# Designing a nanobody against a phage tail assembly chaperone

The target was the phage tail assembly chaperone from Ligilactobacillus acidipiscis.

Target sequence: MKIKVEQFKKTPFEVKASNKNVTAAYELQLNFAKVSQKMEQEDIDPMDIMQLNLDTTNHVIQFVCDILKLNDKQKDILEDMETQETTELATRISMRLMGMSEAEIASANEDKNGEEESPKK

Starting nanobody, numbered sequentially along the chain: EVQLAESGGGLVEPGGSLRLSCAASGRVDNIIVMGWGRQAPGKQRELVATIRRDGIIYYVDSVKGRFTISRDNAKNTVYLQMNSLKPEDTAVYYCNAKYSPGLYQYGMSWGQGTQVTVSS

Backbone model:
């Protein structure tokens, strides 16, 4: 499949929906769900939250590096990106590997953010 | 990004009641859990009660049946109704909010606290 990430290059990345890549996508999404569940625990403290944010950021960076097979220059660009941008990128890539289209992902993001009038898509 | 302001503390006799309020301001849309903790002199802060955005409520065992947490969504305010107060409930009570300012990013805020004193 083709995934366009203009932060790294003008041409799309060619990403194979291999068992390795699809497995990595499910593992990322499962870890997101586990973090969300842990945040619902009544006894979590600020240090645990900091550790979860750190672990999530590191997992997101590694996932993007591995899936897109980034070179050293592109890895430097990724590490200099805002955390929210990087997390959104990883989420989009994982959803594409799990079979969602770019249009479906864009529609889901608008519903979650609630910032724009939802077009029908 | 979330600011919390507690009120309603005071001096009360054993068996009495108090109602604490915590008003949230700032990025209140991001709040996923609100609640109360307390810290007695020389002790660690402990959780008292929480209410999740989906309405699920938790209490620590020591306050079950005596304390009630509730929320007014229109005011972004949570309340702690404290009944049958005991000297052991004497503490500074802190409002707490867990929030998510971005995708899979989390934070926590504590208020400045309000003193509750239970003594004859």
């Amino acid at each position: 499949m083709k995934i366009k990430v203009e932060q790294f290059k003008k041409t799309p990345f060619e990403v194979k929906a291999s068992n390795k890549n699809v497995t990595a996508a499910y593992e990322l999404q499962l870890n997101f769900a586990k973090v969300s569940q842990k945040m619902e625990q009544e006894d979590i403290d600020p240090m645990d939250i900091m550790q979860l944010n750190l672990d999530t950021t590191n997992h997101v960076i590694q996932f993007v590096c591995d899936i897109l097979k980034l070179n050293d220059k592109q890895k430097d660009i990724l590490e200099d990106m805002e955390t929210q941008e990087t997390t959104e990128l990883a989420t989009r890539i994982s959803m594409r590997l799990m079979g969602m289209s770019e249009a479906e992902i864009a529609s889901a993001n608008e519903d979650k953010n609630g910032e724009e009038e939802s077009p029908k898509k | 990004e979330v600011q919390l302001a507690e009120s309603g503390g005071g001096l009360v006799e054993p068996g009495g009641s108090l109602r604490l309020s915590c008003a949230a301001s700032g990025r209140v849309d991001n709040i996923i859990v609100m609640g109360w903790g307390r810290q007695a002199p020389g002790k660690q802060r402990e959780l008292v009660a929480t209410i999740r955005r989906d309405g699920i409520i938790y209490y620590v065992d020591s306050v079950k049946g005596r304390f009630t947490i509730s929320r007014d969504n229109a005011k972004n305010t949570v309340y702690l109704q404290m009944n049958s107060l005991k000297p052991e409930d004497t503490a500074v009570y802190y409002c707490n909010a867990k929030y998510s300012p971005g995708l899979y990013q989390y934070g926590m805020s504590w208020g400045q606290g309000t003193q509750v004193t239970v003594s004859s």

All structures and changes in binding described here are computational predictions, with no measurement behind them.

## CDR3 along the target helices

Round 1 introduced G102Q in the nanobody's CDR3, and computed binding went up. The glycine had only grazed target Q84, whereas the glutamine brushed both T83 and Q84. Further along the loop, binder Q105 gained packing against target N53. The direct contacts were so light that the benefit may have come from settling the loop, since glutamine allows fewer backbone conformations than glycine. The mutation was carried forward.

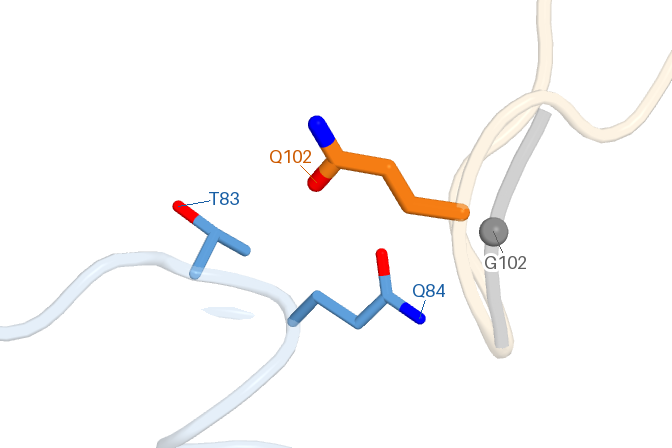
G102Q beside target T83 and Q84, with the old residue in gray, the new side chain in orange and the target residues in blue. Throughout, dashed lines are the polar contacts of just the one model drawn; only those that persist from model to model count as bonds in the text.

Round 2 tried L103G at the next position, and the modelled interface deteriorated sharply. The leucine had rested against target T87, a helical residue whose methyl group offers a small nonpolar surface. With glycine there, the nanobody could not be placed reliably on the target. Losing that packing while loosening the backbone was a plausible cause, and the leucine stayed.

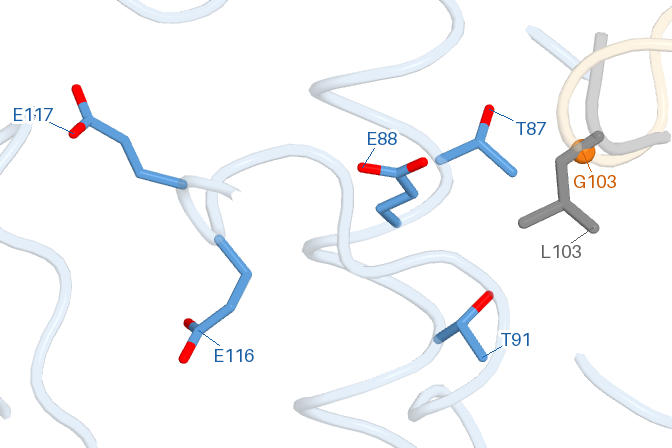
L103G with target T87, E88, T91, E116 and E117.

With Y106A in round 3, computed binding went down steeply. This CDR3 tyrosine had lain against target V35 and M39 while its backbone formed a hydrogen bond with target N53. The alanine variant had no dependable binding geometry. Alanine can in principle make the same backbone bond, so the missing ring and its hydrophobic packing were the likelier explanation.

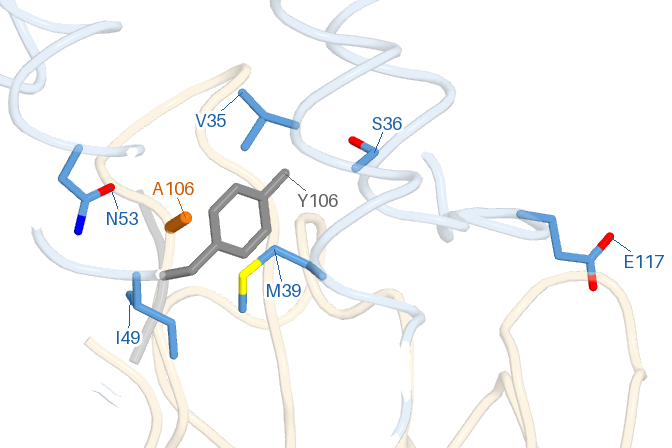
Y106A with target V35, S36, M39, I49 and N53.

Round 4 tested Y106L, which also left computed binding far below that of the best design so far. Leucine is hydrophobic and might seem a fair partner for target V35 and M39, yet no convincing complex emerged. This suggested that the site asked for more than nonpolar character, perhaps the reach and flat face of an aromatic ring.

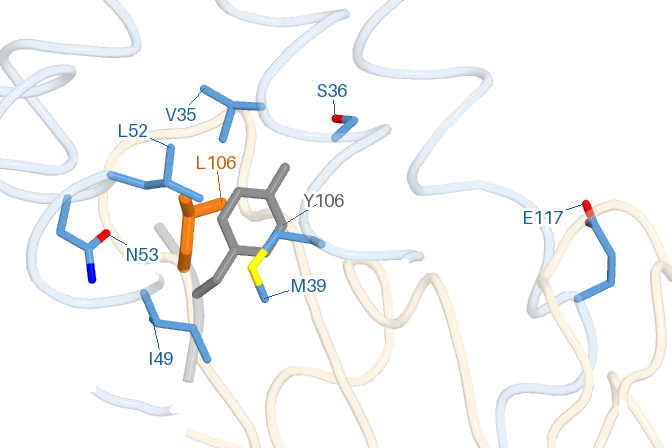
Y106L with target V35, S36, M39, I49, L52 and N53.

Round 5 combined Y104I+Y106N, and the modelled interface deteriorated badly. Binder Y104 had sat against target F32, one aromatic side chain on another, while binder Y106 had covered target V35 and M39. Replacing them with a branched aliphatic residue and a short amide left the nanobody's position uncertain. Given the preceding rounds, the change at 106 could have been enough by itself, so little could be concluded about 104.

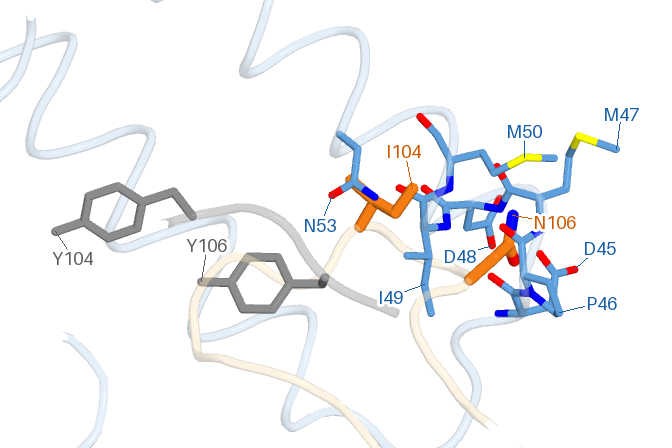
Y104I+Y106N laid onto the earlier design's pose, with target D45 through M50 and N53.

In round 6, Y106S sent computed binding down by a wide margin. Serine kept a hydroxyl but had no ring to span target V35 and M39, and again there was no trustworthy pose to inspect. Small, aliphatic and polar replacements had now all fared poorly, which pointed to a need for the tyrosine's size and shape. The best design so far still carried only G102Q.

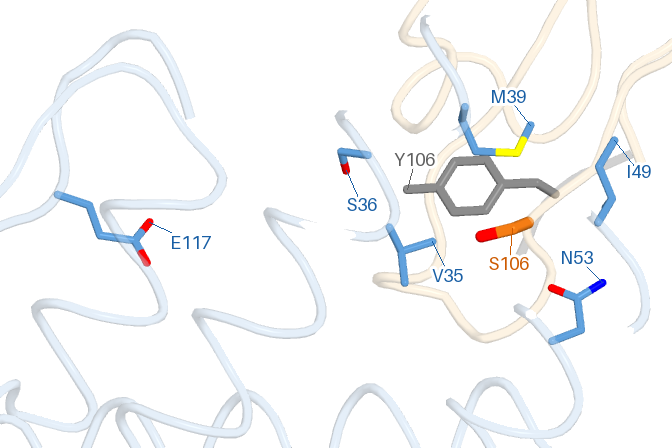
Y106S with target V35, S36, M39, I49 and N53.

## CDR2 and the middle of CDR3

Round 7 made R52T+Y104E, and the modelled interface deteriorated severely. In CDR2, binder R52 had lain against target E40 and formed a salt bridge with it, while in CDR3, Y104 had met target F32. The variant could not be positioned with any confidence. Threonine removed the positive charge, and glutamate put a carboxylate where a ring had faced a hydrophobic partner. Either could have done the damage, and neither was kept.

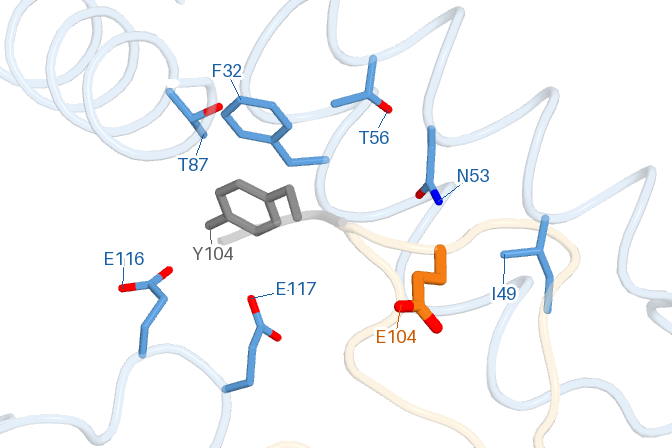
Y104E, with the variant laid onto the earlier design's pose, among target F32, I49, N53, T56 and T87.

Round 8 brought R53A in the nanobody's CDR2, and computed binding was essentially unchanged. This arginine had made only glancing contact with E117 and S118 near the target's C terminus, and the alanine found no consistent partner. An arginine near a glutamate can look important, but this loose pairing apparently contributed little. The mutation was not adopted.

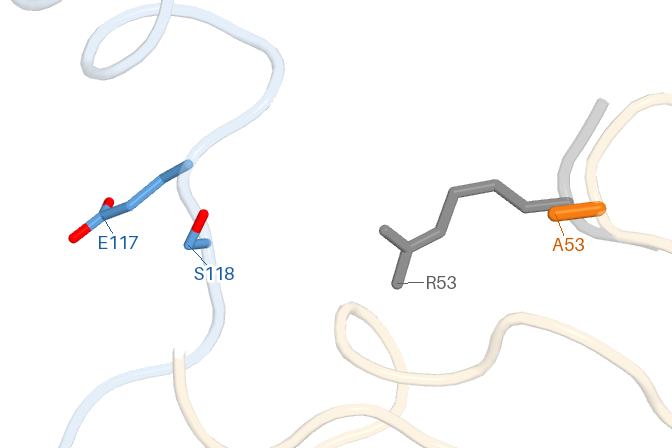
Binder mutation R53A with target E117 and S118.

Round 9 returned to CDR3 with L103S, and computed binding went down. The leucine's packing against target T87 gave way to two hydrogen bonds, one from the residue's backbone to target Q84 and another to target K112. Exposed hydrogen bonds must compete with water, which may be why they did not repay the lost nonpolar contact. The drop was smaller than with glycine, but leucine was retained.

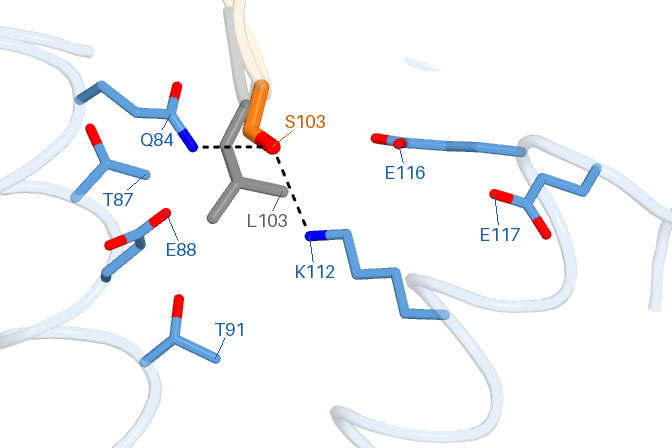
L103S with target Q84, T87, E88, T91 and K112.

After R52K in round 10, the modelled interface held about level. Lysine reproduced both the packing against target E40 and the salt bridge. A long side chain ending in a positive charge therefore seemed sufficient, with no special need for arginine's guanidinium group. The best design so far kept its arginine.

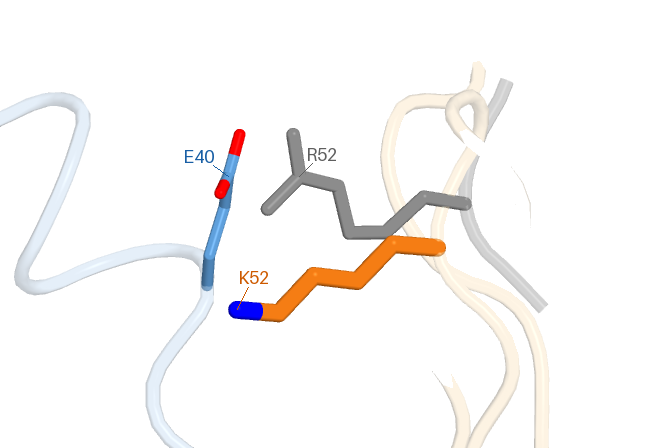
R52K next to target E40.

Round 11 reversed that charge with R52E, and computed binding went down drastically. The salt bridge to target E40 was no longer possible, and the prediction did not settle on a credible complex. Repulsion between the two carboxylates was the natural reading. Unlike round 7, this rejected mutation stood alone, so the loss could be assigned to position 52.

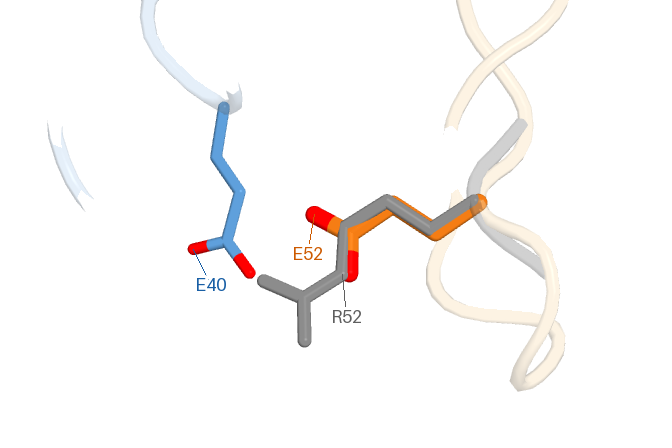
R52E laid onto the earlier design's pose, with target E40.

Round 12 paired L103P+Q105I and left computed binding about where it was. Proline only skimmed target T87, where leucine had packed. Binder Q105 had leaned on target N53 and T83, with hydrogen bonds to T57 and the backbone of N53, and isoleucine preserved just the packing against N53.

The thinner contacts did not explain the neutral result. Proline's rigid, nonpolar ring may have supported the loop in a way glycine and serine could not, or one mutation may have offset the other. The pair was not carried forward.

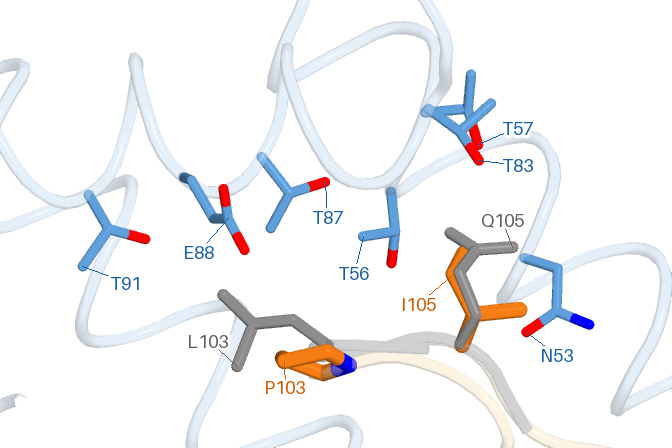
L103P+Q105I with target N53, T56, T57, T83 and T87.

## Charged positions in CDR1 and CDR2

Round 13 made D29E in CDR1, and the modelled interface improved. The mutation kept the negative charge and lengthened the side chain by one methylene. Neither residue had a lasting contact with the target, so the contacts offered no explanation for the gain. D29E joined G102Q in the best design so far.

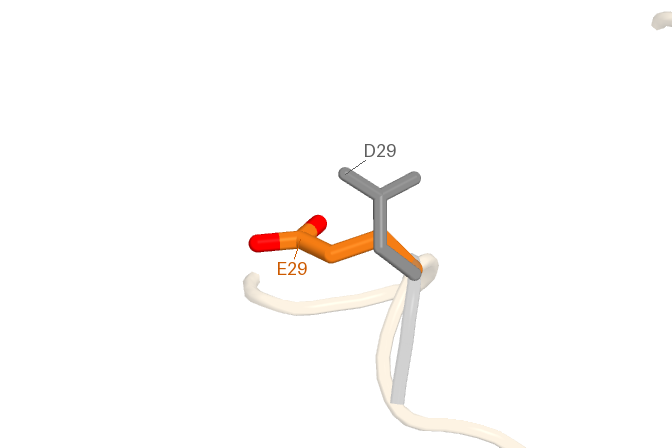
D29E, with no target residue near enough to be drawn.

On that background, round 14 tested R52H, and computed binding went down. Histidine made only faint contact with target E40, and the salt bridge was gone. It is shorter than arginine and mostly uncharged at neutral pH. Taken with the lysine and glutamate results, this suggested that position 52 needed both reach and positive charge, and the arginine remained.

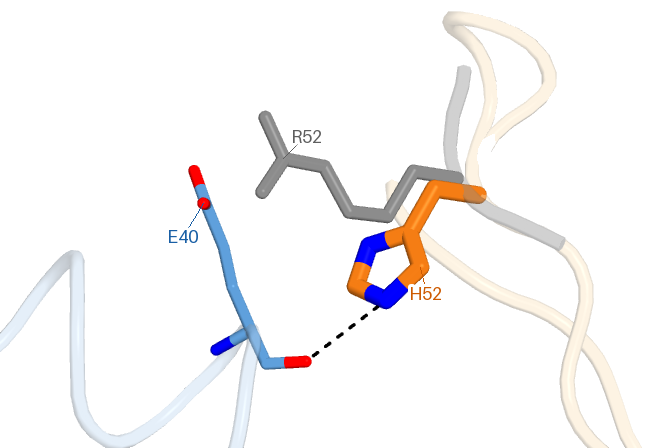
R52H next to target E40.

## CDR3 opposite target N53, T56 and T57

Round 15 introduced Y104G+Q105Y, and computed binding went up. Binder position 104 gave up its packing against target F32, and the glycine backbone formed a hydrogen bond with target T56. The new Y105 lay against target N53 and T83, as the glutamine had, and extended that packing to T56. It kept a hydrogen bond to target T57, although the one to the N53 backbone was lost.

Neighbouring contacts changed too. Binder L103 now met target F32, and binder Q102 gained a hydrogen bond to target T83 and firmer contact with Q84. The loop appeared to have rearranged, with leucine taking over the hydrophobic partner that Y104 had left. Neither mutation was tested alone, so the gain belonged to the pair, and both were kept.

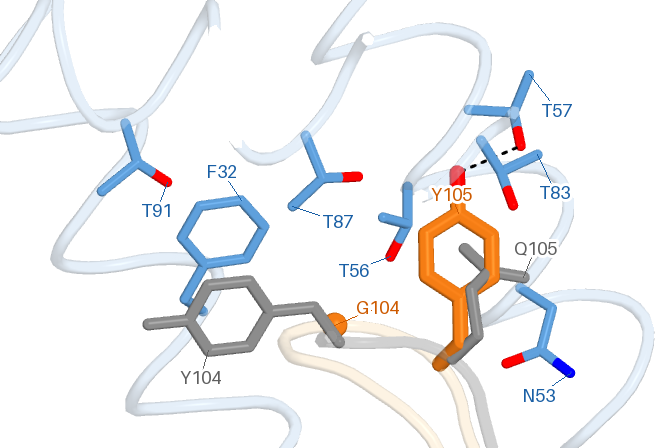
Y104G+Q105Y with target F32, N53, T56, T57 and T83.

## The interface as a whole

The best design overall carried D29E+G102Q+Y104G+Q105Y. Its computed binding was far above that of the starting nanobody, although the interface was predicted with only moderate confidence.

Final sequence: EVQLAESGGGLVEPGGSLRLSCAASGRVENIIVMGWGRQAPGKQRELVATIRRDGIIYYVDSVKGRFTISRDNAKNTVYLQMNSLKPEDTAVYYCNAKYSPQLGYYGMSWGQGTQVTVSS

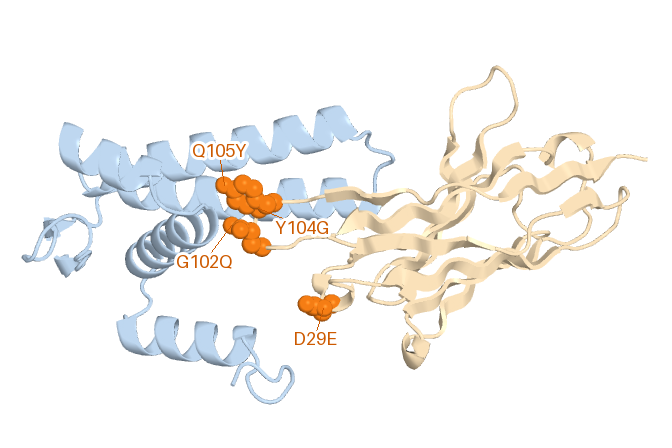
The whole final complex, with the target in pale blue, the nanobody in pale orange and the side chains that differ from the start as orange spheres.

The predictions favored a binder that laid CDR3 across the target's helices. At binder position 106 they favored tyrosine, which in the final model packed against target V35, S36 and M39 and made hydrogen bonds to S36 and N53. Position 103 suited a nonpolar side chain such as leucine, which ended up against target F32. Glycine at 104 together with tyrosine at 105 suited the target's N53, T56 and T57 patch, and glutamine at 102 provided a polar partner for target T83 and Q84.

In CDR2, the predictions favored a long, positively charged residue at 52, either arginine or lysine, to pair with target E40. Binder R53 appeared dispensable, and glutamate at 29 was preferred without an evident structural reason. Binder K98 formed hydrogen bonds to the target backbone at M39 and E42, and binder M108 rested on target D45, P46 and I49. Binder V33 and L47 met target E40 and D43, respectively. These supporting positions were never varied, so their preferences remained untested.

The changes to avoid, by these predictions, were replacing binder Y106 with a small, polar or aliphatic side chain, putting glycine or serine at 103, and removing or reversing the positive charge at 52.